The target is a phage integrase N-terminal SAM-like domain-containing protein from Pseudomonadota.

Target sequence: MPQTPKPAPKLRDQLHAIIRTKHYSLRTEKTYWYWIRYFIRFHRLRHPRDMAEAEVAQFLTWLATHKNVAAATQNQTLNALVFLYKHVLQQPLQHIDGIARGAVP

Starting nanobody, numbered sequentially along its chain: EVQLLESGGGEVQPGGSLRLSCAASGSTSGYIIDSWYRQAPGKQREWVSTILSSGRTSYAESVKGRFTISRDNAKNTLYLQMSSLRAEDTAVYYCARMIIREGRMLTLENYWGQGTLVTVKP

Predicted structure:
Amino acid sequence: MPQTPKPAPKLRDQLHAIIRTKHYSLRTEKTYWYWIRYFIRFHRLRHPRDMAEAEVAQFLTWLATHKNVAAATQNQTLNALVFLYKHVLQQPLQHIDGIARGAVP
Amino acid sequence: EVQLLESGGGEVQPGGSLRLSCAASGSTSGYIIDSWYRQAPGKQREWVSTILSSGRTSYAESVKGRFTISRDNAKNTLYLQMSSLRAEDTAVYYCARMIIREGRMLTLENYWGQGTLVTVKP
């Protein structure tokens, strides 16, 4: 019987490959994967490819209010998710990247 | 430095309506996420509604169909139109602004207003 096409690499493996390519630390990989998994569980039945800025904003807002996480932790979460979309999924969060990058008073 | 000031709270009968306002001052640069929260006595602060820079809105299940969030960018003012009010909507309502800014890495800034009391009489 011919085999079905192999599935795409799992998201964790895609993250690992990109982290290695960019020479980021194992600690950074572990931190990013922790927040990416948490984001996916928060939105349950949805793959990150099917989510975007609204879902990221929902998660960040929920963390700020329900988990009372410190500012540094919120920044880790934000940067993990931006990294996921920009480098792993190649679906950048364009409004967040564009507006935040150009924001100088 | 962003400052937020809520207004429009008061007493209302069940089934009534109120419109809350949140006047913001300070910079509007960055990616802005505006929200309303509420806190009833003895309870944790709970999320009510959010509006993104894109204009996309979202609501807690308990207020869907009764509350509408909006923003007037020219006035830098956030609104919450509340209708079909119930006793369980009695709370202090807070506006909040989350701003994503670029530095060496992206950072979040969170700002809160002082709150405005909404009382729905029995």

All structures and binding effects here are computed, and only experiments could confirm them.

## Mutant 1: position 106

Problem: In the binder's CDR3 loop, L106 rests against target L78 and V82, and its backbone hydrogen-bonds to target N79. What follows from L to I at position 106?

Solution: Predicted affinity decreases sharply, and no reliable binding arrangement emerges. Both side chains are hydrophobic and equal in size, so the site may be sensitive to where they branch.

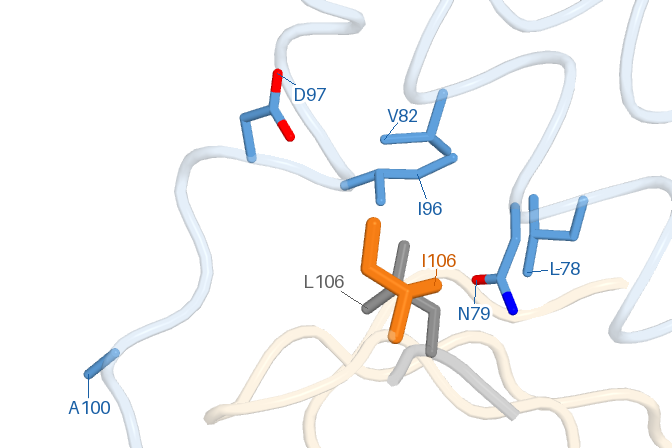
L to I at position 106, with the old side chain gray, the new one orange and target residues, including L78, N79 and V82, blue. In every panel, a dashed line is a polar contact in that particular model; the text counts only contacts that most of the models share.

## Mutant 2: position 102

Problem: Binder E102, in CDR3, lies against target R101. How does reversing its charge, E to R at position 102, affect binding?

Solution: The mutant is predicted to bind more tightly and becomes the best design so far, so R102 carries forward. The arginine has no lasting target partner, and binder L52 loses touch with target A57, so the contacts do not explain the gain.

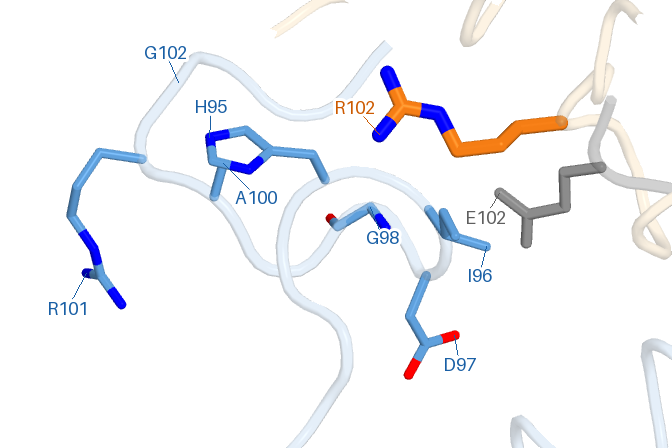
E to R at position 102, near target D97, A100 and R101.

## Mutant 3: positions 98 and 100

Problem: In CDR3, M98 touches target L60 and T61, while I100 touches target L78 and I96. What happens with M to H at position 98 and I to W at position 100?

Solution: The pair ranks far lower and cannot be placed reliably on the target. Histidine's polarity or tryptophan's bulk could disturb this largely hydrophobic patch.

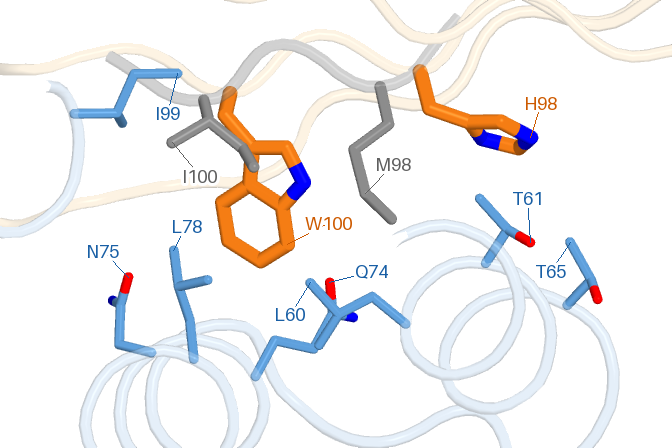
M to H at position 98 and I to W at position 100, near target L60, T61 and L78.

## Mutant 4: position 106

Problem: Binder L106 still meets target L78 and V82. How does L to D at position 106 fare?

Solution: It is predicted to bind much more weakly, and its placement is uncertain. A short, charged aspartate probably gives up favorable interactions with water for little return from these nonpolar residues.

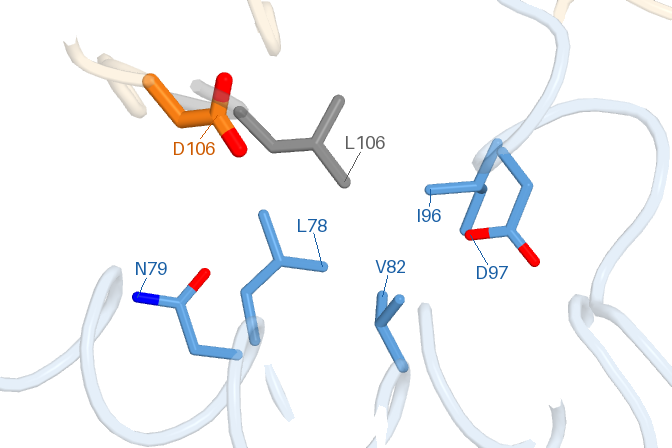
L to D at position 106, beside target L78, N79 and V82.

## Mutant 5: positions 33 and 110

Problem: I33 in CDR1 contacts target A57, and N110 in CDR3 hydrogen-bonds to target Q74. What comes of I to D at position 33 with N to W at position 110?

Solution: Together they are predicted to diminish binding greatly, leaving no dependable model of the complex. A charge beside alanine's methyl group could be costly, though this mutant alone cannot separate that from the tryptophan's effect.

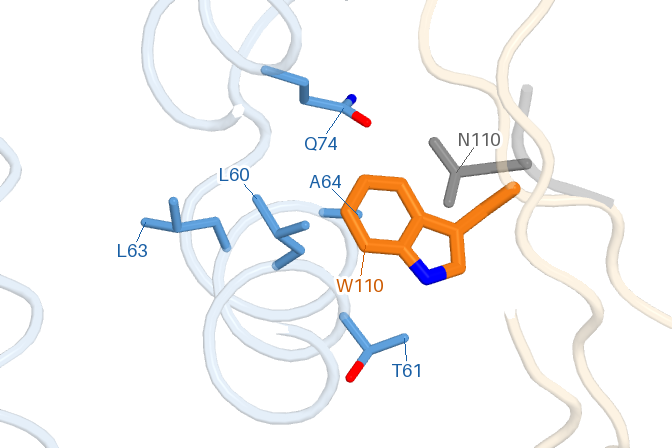
N to W at position 110, overlaid on the earlier design's pose near target T61, A64 and Q74.

## Mutant 6: position 33

Problem: With binder I33 against target A57, what does I to L at position 33 do?

Solution: Predicted affinity decreases. Leucine still reaches target A57, and binder S54 gains contact with target H95, so the contacts offer no clear cause.

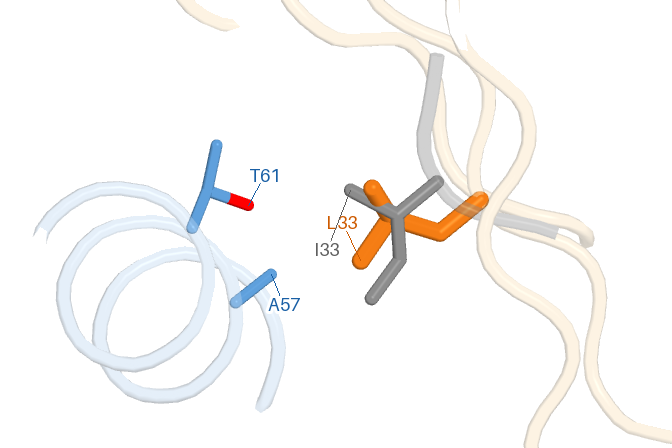
I to L at position 33, beside target A57 and T61.

## Mutant 7: position 102

Problem: Binder R102 has no consistent partner on the target. Does R to S at position 102 matter?

Solution: The mutant ranks about the same, and R102 stays. Serine touches target I99 and binder L52 regains target A57, a reminder that added contacts need not raise predicted affinity.

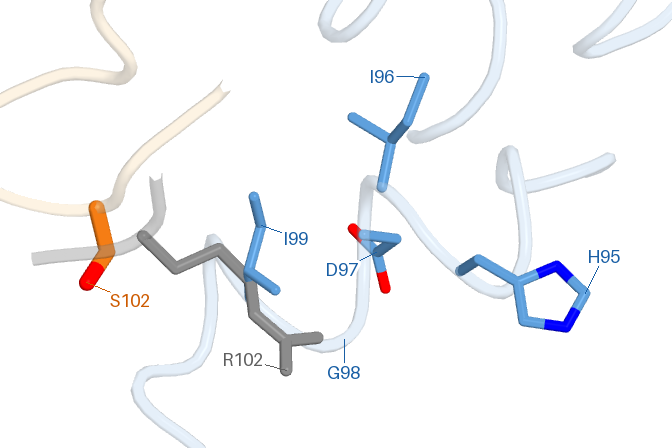
R to S at position 102, near target D97, G98 and I99.

## Mutant 8: positions 52 and 102

Problem: L52 in CDR2 sits against target A54, while binder R102 is largely free. What results from L to W at position 52 and R to Q at position 102?

Solution: Much weaker binding is predicted, with no trustworthy view of the interface. Tryptophan may crowd the target helix, but the glutamine could also contribute.

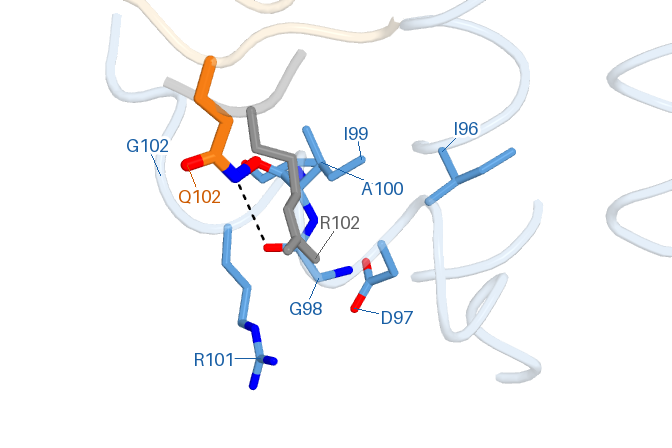
R to Q at position 102, near target I99, A100 and R101.

## Mutant 9: positions 33 and 110

Problem: Binder I33 meets target A57, and binder N110 hydrogen-bonds to target Q74. Where does I to M at position 33 with N to W at position 110 rank?

Solution: It is roughly level with the best design so far, and neither change is kept. M33 only grazes target A57 and T61, while W110 lies against target T61 and A64 and retains the bond to Q74. Nearby contacts rearrange, with binder M98 leaving target L60. Mutant 5 differs only in having aspartate at position 33, which points to that residue as its liability.

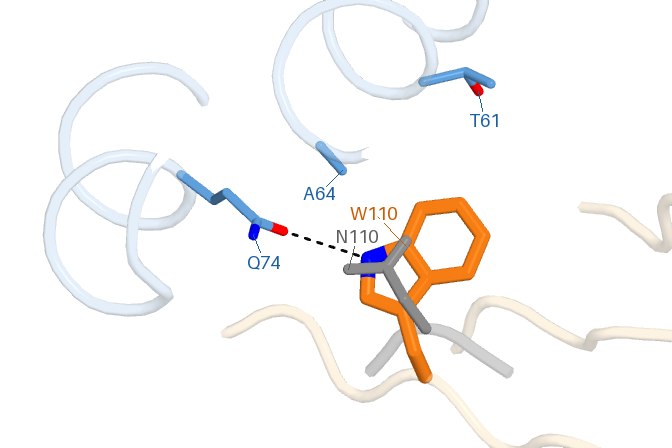
N to W at position 110, beside target T61, A64 and Q74.

## Mutant 10: positions 52 and 107

Problem: Binder L52 contacts target A54, and T107 in CDR3 contacts target N75. What is the effect of L to Y at position 52 plus T to S at position 107?

Solution: Predicted affinity decreases steeply. Y52 rests on target A57 instead, and S107, lacking threonine's methyl group, only brushes N75. Either difference might loosen the fit.

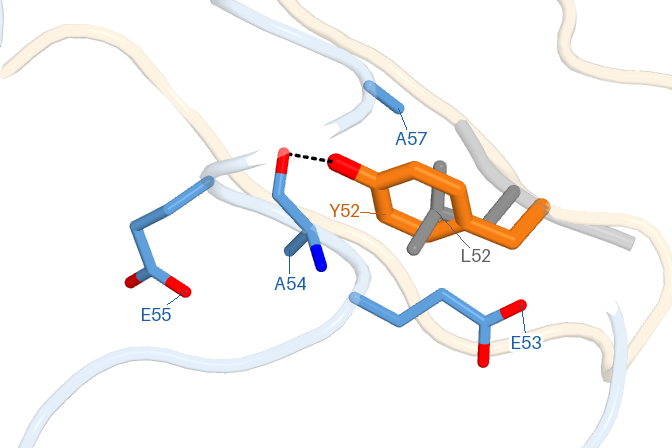
L to Y at position 52, near target E53, A54 and A57.

## Mutant 11: positions 52 and 100

Problem: Binder L52 touches target A54, and binder I100 touches target L78 and I96. How do L to Y at position 52 and I to F at position 100 fare together?

Solution: This mutant ranks far lower, and its binding mode is unresolved. Rigid aromatic rings may fit poorly in one or both sites.

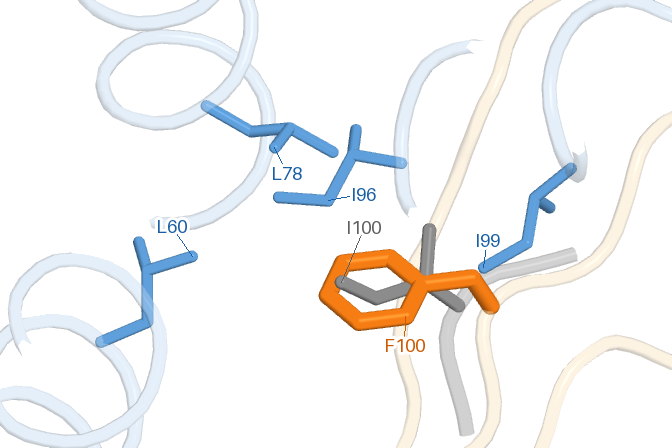
I to F at position 100, among target L60, L78, I96 and I99.

## Mutant 12: position 52

Problem: What does L to Y at position 52 do by itself, replacing the leucine next to target A54?

Solution: It is predicted to diminish binding. Tyrosine reaches both target A54 and A57, so lost contact is not the explanation, though bulk might be. The larger drops in mutants 10 and 11 suggest that S107 and F100 add penalties of their own.

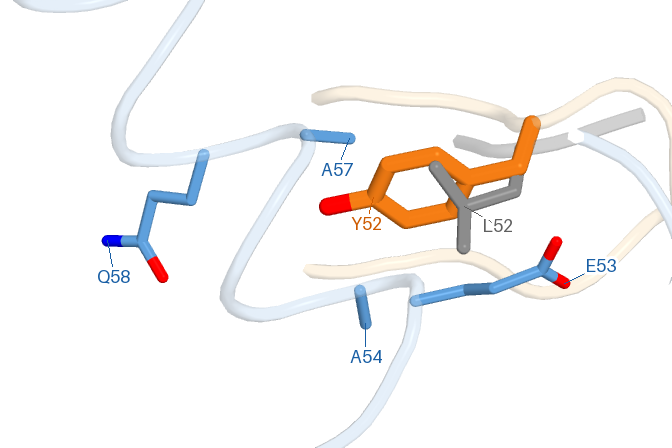
L to Y at position 52, beside target A54, A57 and Q58.

## Mutant 13: position 106

Problem: Glutamate reaches farther than aspartate. What happens with L to E at position 106, where leucine covers target L78 and V82?

Solution: The mutant is predicted to bind far more weakly and finds no convincing position on the target. Together with the isoleucine and aspartate results, this suggests a need for both leucine's shape and its nonpolar character.

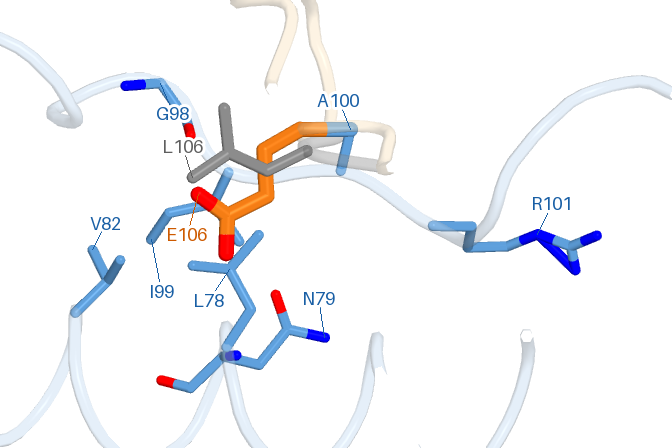
L to E at position 106, near target L78, N79 and V82.

## Mutant 14: positions 33 and 35

Problem: In CDR1, I33 contacts target A57 and S35 skims target T61. What follows from I to A at position 33 and S to E at position 35?

Solution: There is a large decrease in predicted affinity, and the modelled complex is too uncertain to interpret. Alanine may leave a gap, glutamate may bury a charge, or both.

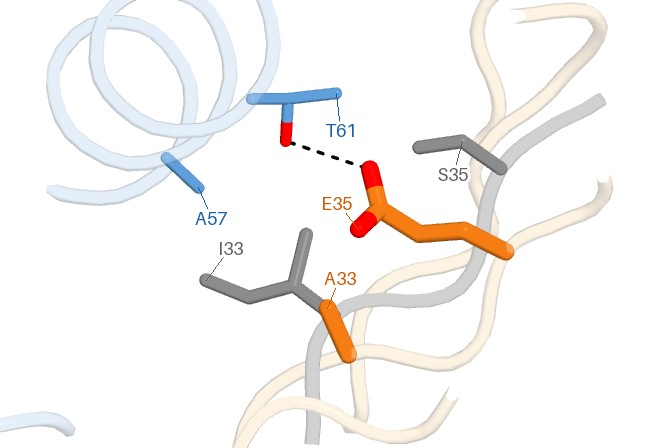
I to A at position 33 and S to E at position 35, near target A57 and T61.

## Mutant 15: position 98

Problem: Binder M98 spans target L60 and T61. How does M to T at position 98 compare?

Solution: It ranks lower. Threonine loses target L60 and scarcely reaches T61, although binder Y37 gains a hydrogen bond to the latter. Methionine's long, nonpolar reach seems to be worth more.

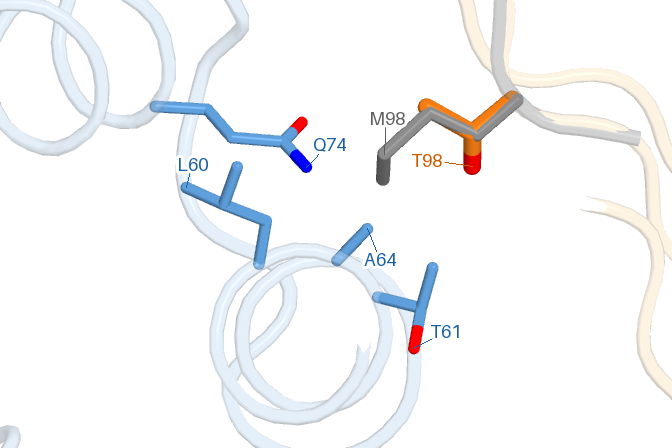
M to T at position 98, beside target L60 and T61.

## Mutant 16: position 100

Problem: Binder I100 nestles against target L78 and I96. What does I to L at position 100 bring?

Solution: The change is predicted to diminish binding severely, and no credible complex results. Since size and hydrophobicity hardly differ, isoleucine's branch near the backbone probably matters for the fit or the loop's shape.

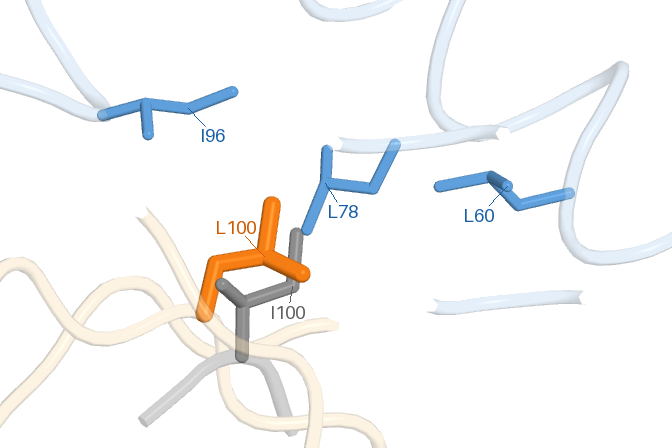
I to L at position 100, among target L60, L78 and I96.

## Mutant 17: position 102

Problem: Binder R102 makes no persistent target contact. What is the result of R to N at position 102?

Solution: Predicted affinity decreases. Asparagine touches target I99 and A100, but as with the other single changes here, contacts do not account for the ranking.

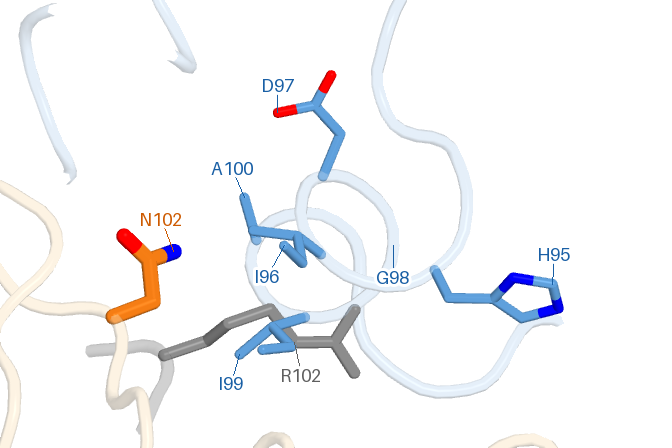
R to N at position 102, near target I99 and A100.

## Mutant 18: positions 55 and 108

Problem: G55 in CDR2 has no regular target partner. L108 in CDR3 contacts target L60, Q74 and L78, with a backbone hydrogen bond to N75. What do G to S at position 55 and L to F at position 108 do?

Solution: They are predicted to boost binding greatly, and both carry forward in the new best design so far. S55 stays unengaged, while F108 keeps leucine's partners. The binder shifts: its T50, M98 and W112 gain target A54, A57 and T61, respectively, while its Y37, L52 and N110 lose target T65, A54 and Q74. The larger ring plausibly fills the space between target helices better, although neither change is tested alone.

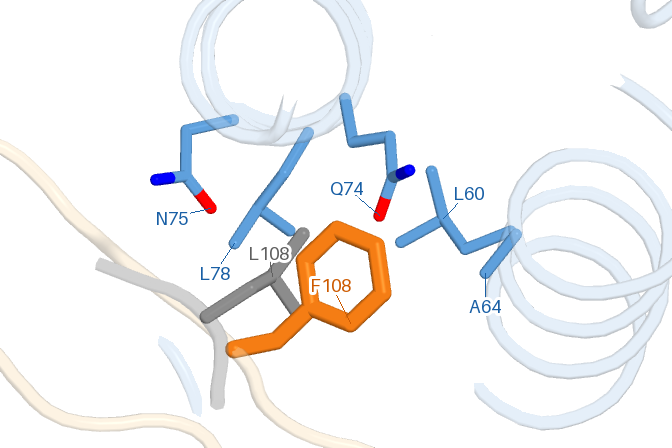
L to F at position 108, among target L60, Q74, N75 and L78.

## Mutant 19: positions 29 and 108

Problem: S29 in CDR1 now lacks a stable target contact, and binder F108 meets target L60, Q74, N75 and L78. What happens with S to F at position 29 and F to L at position 108?

Solution: The mutant ranks far lower. F29 does not engage the target, L108 misses target L60, and the binder shifts again, with its W47, T50 and M98 losing target Q58, A54 and A57. Because S55 remains, this supports F108 as the source of the earlier gain, though F29 could carry its own cost.

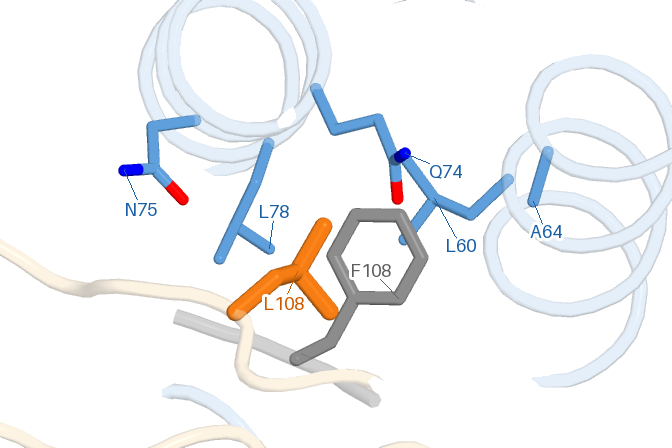
F to L at position 108, among target L60, Q74, N75 and L78.

## What the predictions favor

The best design overall combines E to R at position 102, G to S at position 55 and L to F at position 108. It is predicted to bind much more tightly than the starting nanobody, with a confidently modelled interface.

Final sequence: EVQLLESGGGEVQPGGSLRLSCAASGSTSGYIIDSWYRQAPGKQREWVSTILSSSRTSYAESVKGRFTISRDNAKNTLYLQMSSLRAEDTAVYYCARMIIRRGRMLTFENYWGQGTLVTVKP

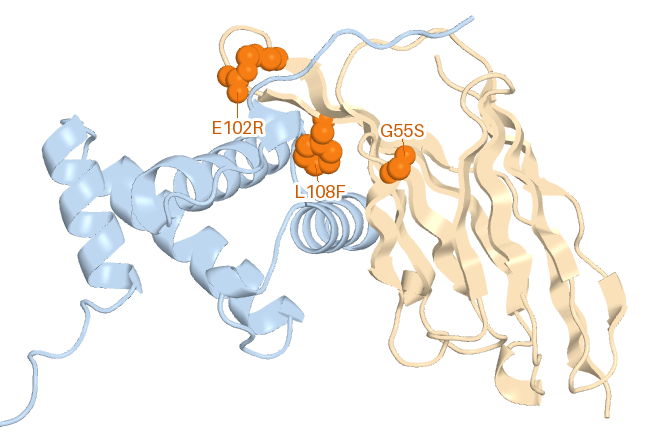
The final complex, with the target pale blue, the binder pale orange and the changed side chains as orange spheres.

The predictions favor a hydrophobic CDR3 fitted closely to target L60, L78, V82 and I96. In the binder, that means a long, flexible methionine at position 98, isoleucine at 100, leucine at 106 and, most likely, an aromatic phenylalanine at 108. The backbones of binder L106 and F108 hydrogen-bond to target N79 and N75, and threonine appears preferable to serine between them.

Facing target E53, A54 and A57, the models prefer medium-sized aliphatic side chains, binder I33 and L52. At binder position 102, arginine and serine rank above glutamate and asparagine for no evident structural reason.

The predictions argue against acidic residues at binder positions 33 and 106, aromatic rings at 52 and probably 100, and a short polar residue at 98. Even exchanging leucine and isoleucine at 33, 100 or 106 lowers predicted affinity, so this target appears to select for side-chain shape as well as hydrophobicity.